# A nanobody against E. coli glutathione-specific gamma-glutamylcyclotransferase

The starting design is a nanobody (VHH) that sits against helices and loops near the C terminus of glutathione-specific gamma-glutamylcyclotransferase from Escherichia coli. All structures and binding changes described here are computed, and none has been checked by measurement.

Target sequence: MITRDFLMNADCKTAFGAIEESLLWSAEQRAASLAATLACRPDEGPVWIFGYGSLMWNPALEFTESCTGTLVGWHRAFCLRLTAGRGTAHQPGRMLALKEGGRTTGVAYRLPEETLEQELTLLWKREMITGCYLPTWCQLDLDDGRTVNAIVFIMDPRHPEYESDTRAQVIAPLIAAASGPLGTNAQYLFSLEQELIKLGMQDDGLNDLLVSVKKLLAENFPDGVLRPGFA

Starting nanobody: QLQLQESGPGLVKPSETLSLTCTVSGGSVNSIDYIWSWIRQPPGKGLEWIGHIFYPDSAYYNPSLKNRVTISVDTSKNQFSLKLSSVTAADTAVYYCARLSIATRKVDSRGQGTLVTVSS

The two are predicted to dock like this:
Amino acid sequence: MITRDFLMNADCKTAFGAIEESLLWSAEQRAASLAATLACRPDEGPVWIFGYGSLMWNPALEFTESCTGTLVGWHRAFCLRLTAGRGTAHQPGRMLALKEGGRTTGVAYRLPEETLEQELTLLWKREMITGCYLPTWCQLDLDDGRTVNAIVFIMDPRHPEYESDTRAQVIAPLIAAASGPLGTNAQYLFSLEQELIKLGMQDDGLNDLLVSVKKLLAENFPDGVLRPGFA
Amino acid sequence: QLQLQESGPGLVKPSETLSLTCTVSGGSVNSIDYIWSWIRQPPGKGLEWIGHIFYPDSAYYNPSLKNRVTISVDTSKNQFSLKLSSVTAADTAVYYCARLSIATRKVDSRGQGTLVTVSS
């Protein structure tokens, strides 16, 4: 699990394993992206961040409040090729992004104004390692009735890591088999499932994938359980 | 340190339901890193897989048993359980609970086992 201390002090490559050098963003590229995002800030109100994946269970940011809410127009999809962290170049997996269409429920985090630039710098260091997302201002409908403006990391379909085929039969074998220094790709998917359950949320678009990955994992365990030397 | 402990009746009458509980200490049944399993060994025979459960309720059973078996999780007690209905003498076995690692694809902990005898 990535920690706040790790983000503040470490080269993120040590936690993720090897990443192709041509894909890595520099600190200068991340700063330019952050500056471009802030130039499009829709008003002087609070800055919110929308978590729809690992930010929901491991924000690793300071925030003054959080609230569950809905992003209309975007849905969860495992449309990123995953070659580091929870996959390798030789055994790639899939990672989560948002694709156009539908809706997503998640967690909105309000960032503290006095440390805003520090928190956003950490967020870009975490999310924009290869620049695979387009940071975008969107309106969120919070569950307490508020509508807020939030930064959302949506899929950039021009990015070399974009993989458009997200059918469960195509990607479940990849997710079931991929692993890296942060653990398995399946563990990421199950962390998402567990957090959605904890928050009382559903994402029906994930159901076929979850069933398929669990089935593949369950079908392959008899070898480990029934082998001689089980103890 | 993680420990798994089977508990339940050692004697069950034919046609009744065998019910066992595995208590987990030193770890959590809702962990995304692990799968929770029941295994048995009939007298003089090899180990037979009964089923697996992913927290909270995704269970996968041996096809030869699937119509008679239920595995479930109770997070409030940090336990998972086995119910096997309509038992016969063929269900007499030592029953083990186990934790399987998703990362290694192997059993990383097993209970000591509990003998269940099906007898009138």

Numbering is sequential along each chain and follows no antibody scheme. In the binder's CDR1, Asn30, Ile32 and Asp33 meet the target helix bearing Gln187, Phe190 and Gln194. In CDR2, His52, Phe54, Ser58 and Tyr60 lie along the target's Lys214 to Ala218. CDR3 reaches target Phe190 and Phe221, and the framework touches Phe230 in the target's tail.

Every mutation is in the binder. Each design is built on and compared with the baseline, meaning the best design so far.

## 1. Ile32→Gln

Ile32 in CDR1 rests against target Gln187, Phe190, Ser191 and Gln194. With Ile32→Gln applied, binding is predicted to be reduced, so the baseline stands. Glutamine keeps the Phe190 contact and hydrogen-bonds to Ser191 and Gln194, but the binder shifts and its Asn30 loses a backbone hydrogen bond to target Gln194. The new polar bonds apparently do not repay the lost nonpolar fit.

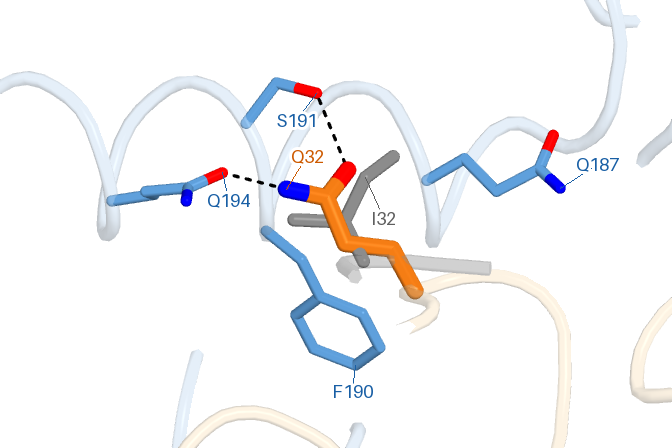
Ile32→Gln beside target Gln187, Phe190, Ser191 and Gln194, with the old side chain gray, the new one orange and target residues blue. Dashes in these pictures mark polar contacts in a single prediction; the text counts only contacts that most of the models share.

## 2. His52→Val, Tyr60→Trp and Leu100→Tyr

In CDR2, His52 touches target Ala218, and Tyr60 lies across target Lys214, Lys215 and Ala218. Leu100 in CDR3 meets target Phe221. In this binder, the three mutations leave predicted binding about the same and are not kept. The pose moves, but each replacement retains its predecessor's partners, with Val52 also reaching Phe221. This looks like an even exchange of nonpolar surfaces.

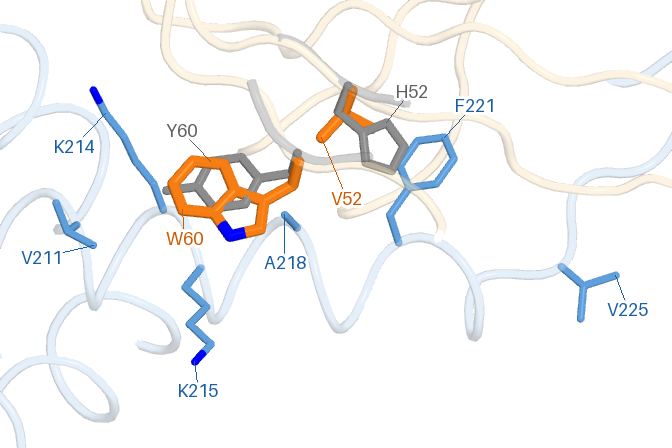
Tyr60→Trp and His52→Val with target Lys214, Lys215, Ala218 and Phe221.

## 3. Ile35→Val

Ile35 in CDR1 contacts target Phe221. Placed in the baseline, Ile35→Val seems inconsequential for computed binding, and isoleucine stays. Valine is one carbon smaller yet still reaches Phe221, which suggests that the extra carbon adds little here.

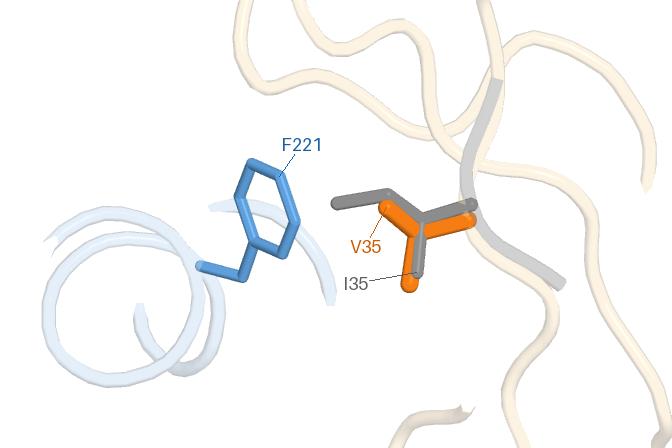
Ile35→Val beside target Phe221.

## 4. Asn30→Gly and Ile32→Val

Asn30 hydrogen-bonds through its backbone to target Gln194, while Ile32 covers target Gln187, Phe190, Ser191 and Gln194. In the double mutant, predicted binding is enhanced, and this design becomes the baseline. Gly30 preserves the backbone bond, which needs no side chain, and Val32 gives up only Ser191. The smaller residues may let CDR1 settle more easily against the helix, though this design cannot separate their effects.

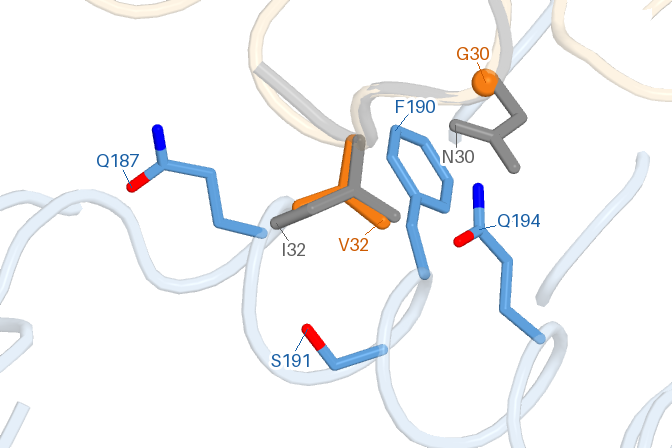
Ile32→Val and Asn30→Gly with target Gln187, Phe190, Ser191 and Gln194.

## 5. Asp33→Leu, His52→Asp and Arg105→Phe

Asp33 hydrogen-bonds to target Gln187. In the new baseline, His52 bonds to the backbone of target Ala218 and touches Ala218 and Leu226. Arg105 in CDR3 bonds to the backbone of target Ala176 and lies against Phe221 and Pro222.

Carrying all three mutations, the binder is expected to attach far less firmly, and they are dropped. No reliable pose emerges. Leucine and phenylalanine cannot replace the side-chain hydrogen bonds, and Asp52 brings charge to nonpolar neighbors, so any of the three could be responsible.

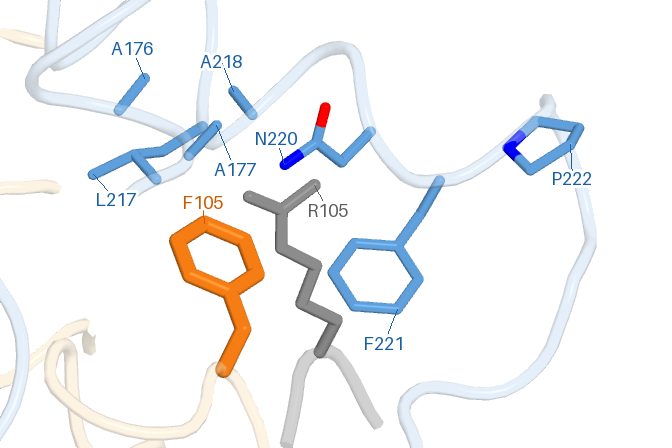
Arg105→Phe among target residues including Ala176, Phe221 and Pro222.

## 6. Leu100→Gln, Ser101→Trp and Ile102→Asn

Along CDR3, Leu100 contacts target Phe221 and Leu226, Ser101 grazes Phe221, and Ile102 meets target Phe190 and Leu217. With these mutations applied, predicted binding is greatly reduced, and the baseline is unchanged. The binder cannot be placed with confidence. Polar amides probably cover this hydrophobic patch poorly, and the bulky tryptophan may also crowd the loop.

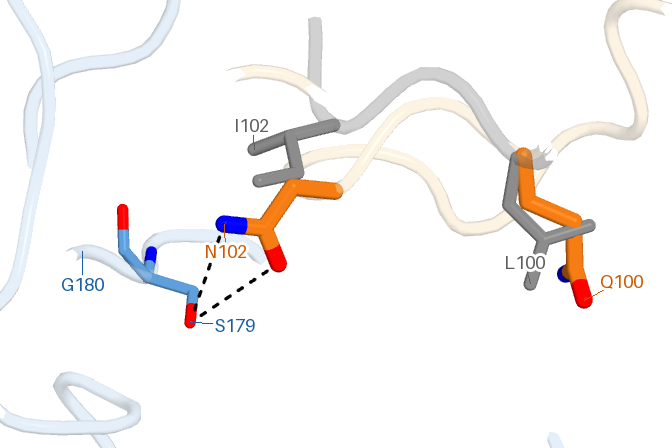
Ile102→Asn and Leu100→Gln near target Ser179 and Gly180, with the old binder laid onto the new pose.

## 7. Val32→Ile

Val32 touches target Gln187, Phe190 and Gln194, and this mutation restores the starting residue while keeping Gly30. In this binder, Val32→Ile reduces predicted binding, so valine stays. Isoleucine trades Gln187 for Ser191 on the target. The binder also loses the bond from Gly30 to target Gln194 and the contact from Pro56 to target Ile197. Valine therefore seems to contribute in this background, perhaps because the larger side chain nudges the loop backbone away.

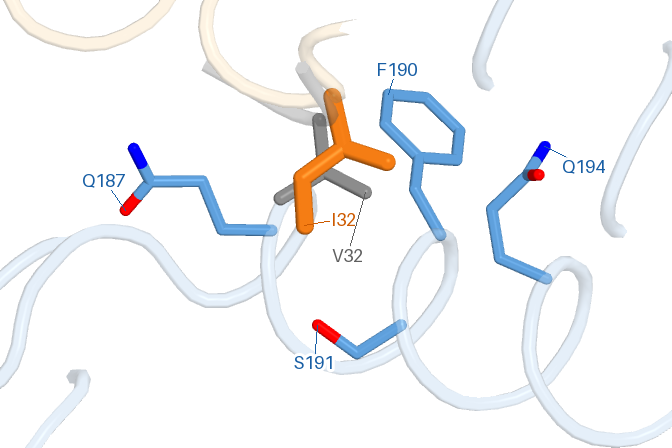
Val32→Ile with target Gln187, Phe190, Ser191 and Gln194.

## 8. His52→Val and Phe54→Arg

His52 engages target Ala218 and Leu226, while its CDR2 neighbor Phe54 sits among target Phe190, Lys214 and Leu217. Placed in the baseline, the pair appears highly unfavorable to computed binding and is discarded. The resulting pose is uncertain. Valine at 52 is tolerated in design 2, albeit with other mutations, so suspicion falls on Arg54, which would put positive charge in a nonpolar site next to a lysine.

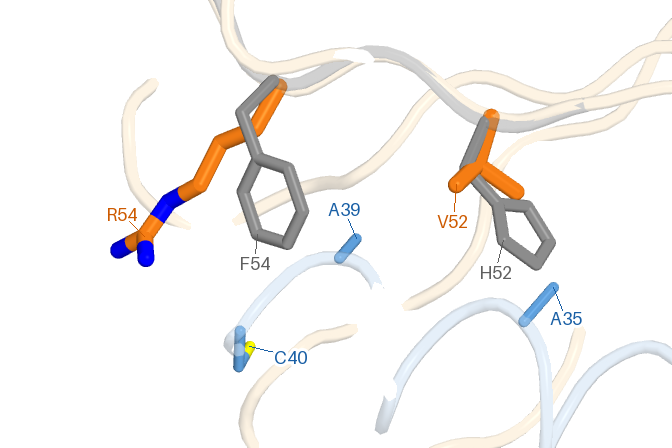
His52→Val and Phe54→Arg near target Ala35, Ala39 and Cys40, with the old binder laid onto the new pose.

## 9. Val32→Asp

Val32 lies against the ring of target Phe190, flanked by Gln187 and Gln194. In the aspartate mutant, predicted binding is sharply diminished, and the baseline stands. There is no dependable pose to inspect. A likely cause is the cost of stripping water from a carboxylate where none of these neighbors offers a positive charge.

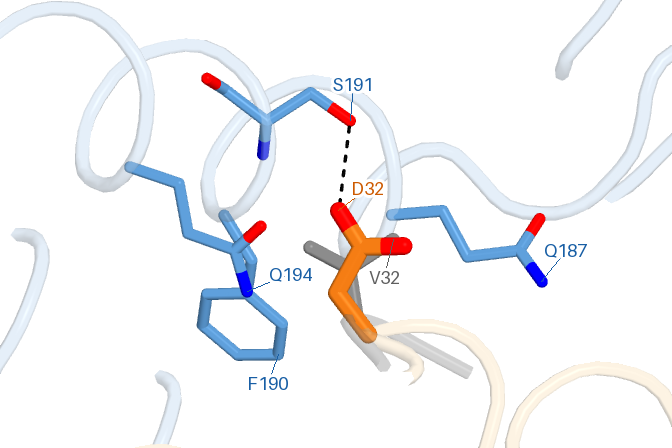
Val32→Asp with target Gln187, Phe190, Ser191 and Gln194.

## 10. Val32→Ile, Pro56→Asp and Leu100→Val

Val32 contacts target Gln187, Phe190 and Gln194, Pro56 in CDR2 touches target Ile197, and Leu100 meets target Phe221 and Leu226. Carrying these mutations, the binder is predicted to attach more firmly, and all three enter the baseline.

Asp56 forms a salt bridge with target Lys214, despite lying near the like charge of target Glu193. The binder's Tyr55 leaves target Gln194 to rest against Phe190 and Glu193, hydrogen-bonding to the latter, while binder Ser58 releases Lys214. Ile32 keeps valine's partners, and Val100 retains Phe221. Since Val32→Ile alone is unfavorable, the gain probably depends on the other mutations. The rearranged CDR2 contacts are a plausible source, though Val100 may contribute.

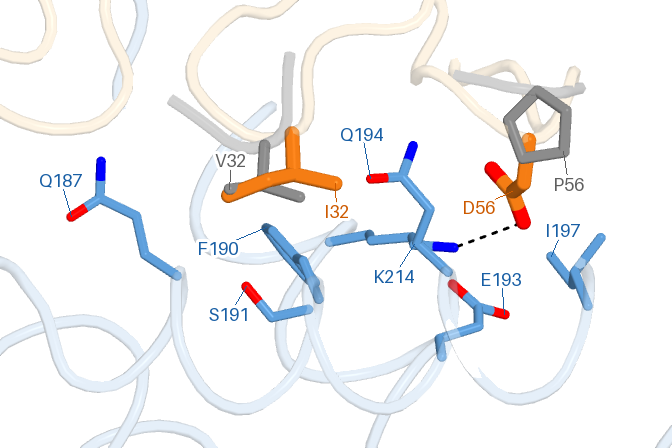
Val32→Ile and Pro56→Asp with target residues including Phe190, Glu193, Ile197 and Lys214.

## 11. Tyr60→Trp and Val100→Glu

Tyr60 spans target Lys214, Lys215 and Ala218, and Val100 touches target Phe221. With both mutations applied, modelled binding is reduced, and neither is kept. The new residues retain these partners, but binder Arg105 loses its bond to target Ala176. As Trp60 is tolerated in design 2, the likelier problem is glutamate's charge against the Phe221 ring.

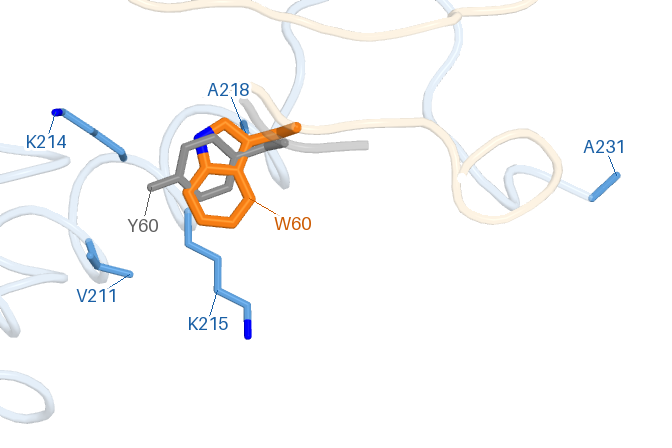
Tyr60→Trp with target Val211, Lys214, Lys215 and Ala218.

## 12. Tyr60→Leu

The ring of Tyr60 lies over target Lys214, Lys215 and Ala218. In this binder, Tyr60→Leu does not appreciably alter predicted binding, and tyrosine stays. Leucine covers the same residues. Nonpolar contact with alanine and the lysines' carbon chains seems sufficient, without a ring or hydroxyl.

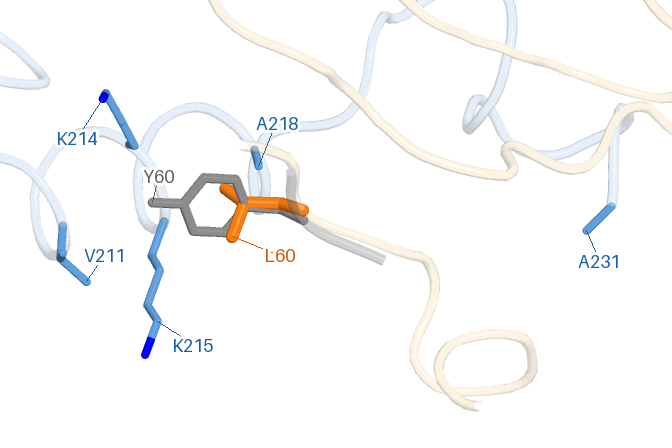
Tyr60→Leu with target Val211, Lys214, Lys215 and Ala218.

## 13. Arg105→Lys

Arg105 donates a hydrogen bond to the backbone of target Ala176. Placed in the baseline, Arg105→Lys seems neutral for computed binding and is not adopted. Lysine makes the same bond and also touches target Pro222, so either long, positively charged donor appears to serve.

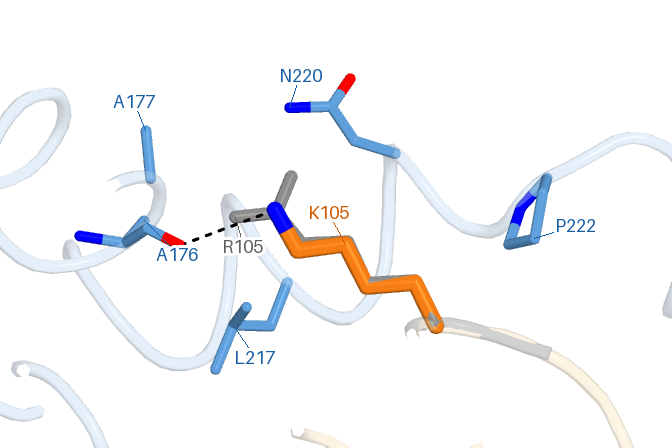
Arg105→Lys with target Ala176, Ala177, Asn220 and Pro222.

## 14. Tyr55→Phe and Asp56→Leu

Tyr55 contacts target Phe190, Glu193 and Lys214 and hydrogen-bonds to Glu193, while Asp56 pairs with Lys214. In the double mutant, predicted binding is greatly diminished, and the baseline stands. The binder shifts, Phe55 keeps only Phe190, and Leu56 lies against target Glu193 and Ile197. Losing the hydrogen bond and salt bridge together probably explains the drop, but their shares are unknown.

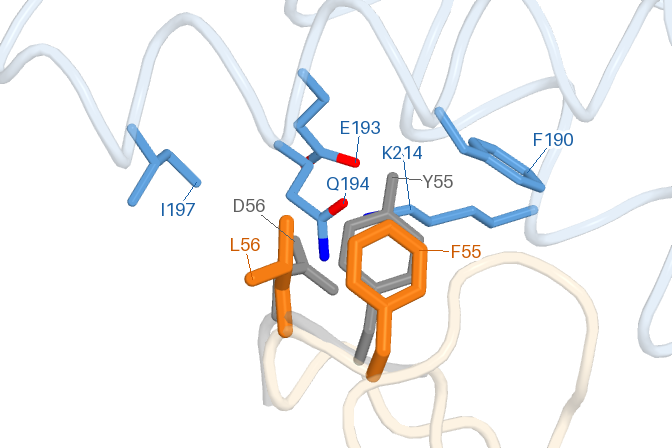
Tyr55→Phe and Asp56→Leu with target Phe190, Glu193, Ile197 and Lys214.

## 15. Ile32→Phe

Ile32 fits against target Gln187, Phe190 and Gln194. Carrying Ile32→Phe, the binder is expected to attach much less firmly, so isoleucine stays. The ring exchanges target Gln187 for Ser191, and the pose changes. Binder Gly30 loses its bond to Gln194, and binder Tyr55 loses its packing against target Glu193 and Lys214. Phenylalanine appears too bulky for this site, disturbing both CDR1 and CDR2.

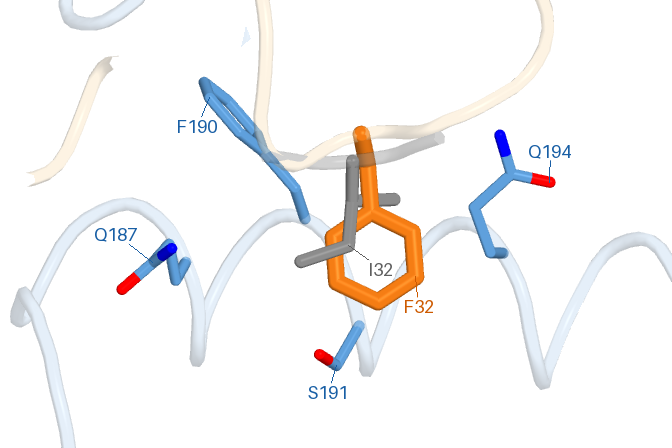
Ile32→Phe with target Gln187, Phe190, Ser191 and Gln194.

## 16. Phe54→Leu

Phe54 bridges target Phe190 on one helix and Lys214 and Leu217 on another. With Phe54→Leu applied, binding is predicted to weaken, and the mutation is dropped. Leucine reaches only Lys214, and the binder moves, breaking its Gly30 bond to target Gln194. Hydrophobicity alone seems insufficient, since spanning both helices probably takes the breadth of a ring.

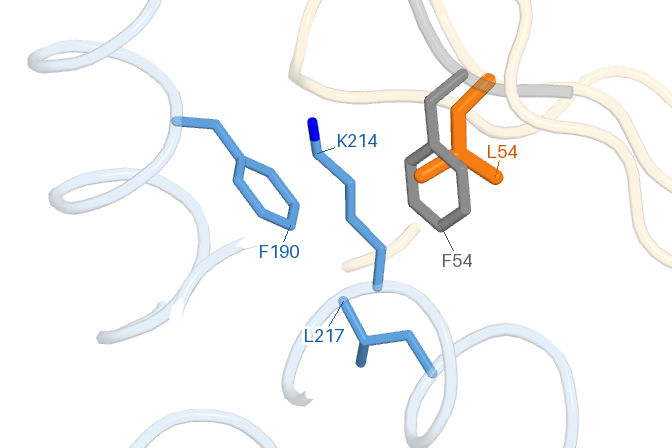
Phe54→Leu with target Phe190, Lys214 and Leu217.

## 17. Asp56→Glu, Tyr61→Trp and Arg105→Thr

Asp56 pairs with target Lys214, Tyr61 in CDR2 has no consistent target partner, and Arg105 bonds to target Ala176. In this binder, the combination reduces predicted binding and is not kept.

Glu56 preserves the salt bridge, remains near target Glu193 and touches target Ile197, while Trp61 still makes no lasting contact. Thr105 meets target Asn220 but lacks the Ala176 bond. The pose shifts, and binder Phe54 leaves target Leu217. Threonine's short reach or glutamate's extra length could each account for the loss.

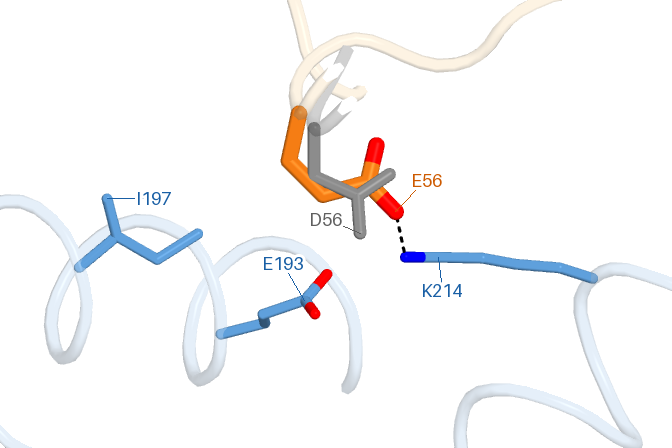
Asp56→Glu with target Glu193, Ile197 and Lys214.

## 18. Asp57→Gly

Asp57 in CDR2 makes no stable contact with the target. In the glycine mutant, predicted binding is about preserved, and the baseline keeps aspartate. Glycine finds no partner either, consistent with a position that contributes little to the interface.

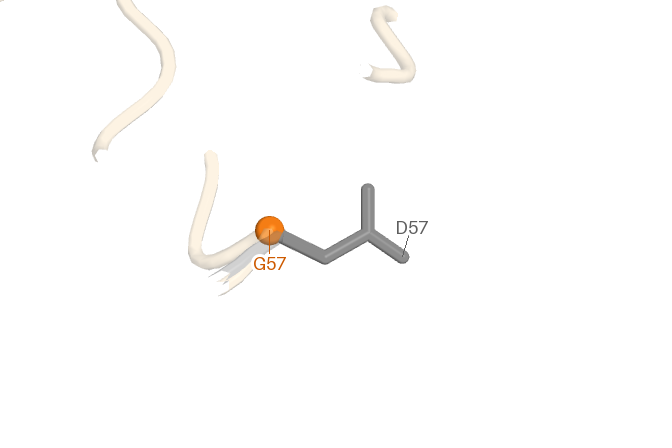
Asp57→Gly, with no target residue close enough to be drawn.

## 19. Ile35→Val

In the current baseline, Ile35 only brushes target Leu217. Placed in this background, Ile35→Val appears slightly favorable to computed binding and is kept. Valine has no persistent target contact, so the contacts do not explain the small gain. The same mutation is neutral in design 3, suggesting that any benefit depends on its surroundings.

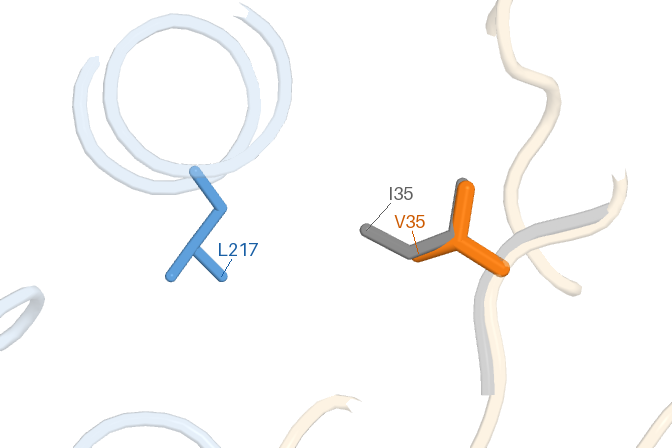
Ile35→Val near target Leu217.

## The final design

Design 19 is the best overall. It carries Asn30→Gly, Ile35→Val, Pro56→Asp and Leu100→Val, with position 32 back at isoleucine. Its predicted binding is far better than that of the starting design, and its interface is modelled with confidence.

Final nanobody: QLQLQESGPGLVKPSETLSLTCTVSGGSVGSIDYVWSWIRQPPGKGLEWIGHIFYDDSAYYNPSLKNRVTISVDTSKNQFSLKLSSVTAADTAVYYCARVSIATRKVDSRGQGTLVTVSS

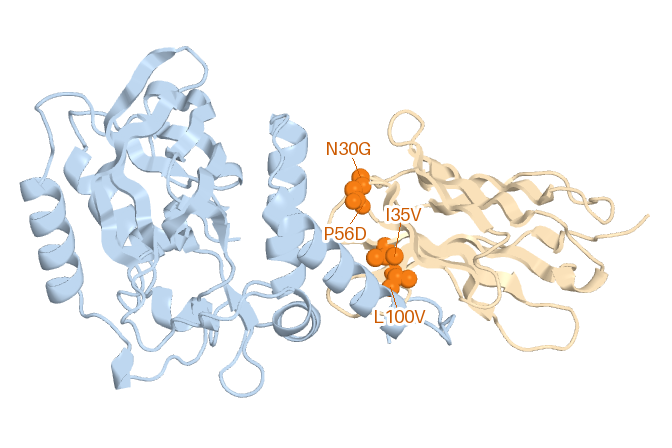
The whole final complex, with the target pale blue, the binder pale orange and side chains that differ from the start as orange spheres.

## What this target wants from a binder

The predictions favor nonpolar cover over target Phe190, Leu217 and Phe221. On the binder, that means an aromatic ring at 54, supported by Val100 and Ile102, and a compact branched residue at 32. Valine does better there in the one direct comparison, although the best design has isoleucine.

Around this core, they favor polar partners: binder Tyr55 for target Glu193, binder Asp56 for target Lys214, and arginine or lysine at 105 for the backbone of target Ala176. The best design also keeps hydrogen bonds from its Asp33 and Gly30 backbone to target Gln187 and Gln194, respectively. Support for most of these comes from combined mutations. Binder position 60 accepts leucine as well as tyrosine, and 57 can lose its side chain.

The predictions disfavor polar, charged or aromatic residues at binder position 32 and a smaller side chain at 54. They also argue against combinations that put charge at 54 or 100, make the CDR3 patch polar, or strip the polar groups from 55 and 56.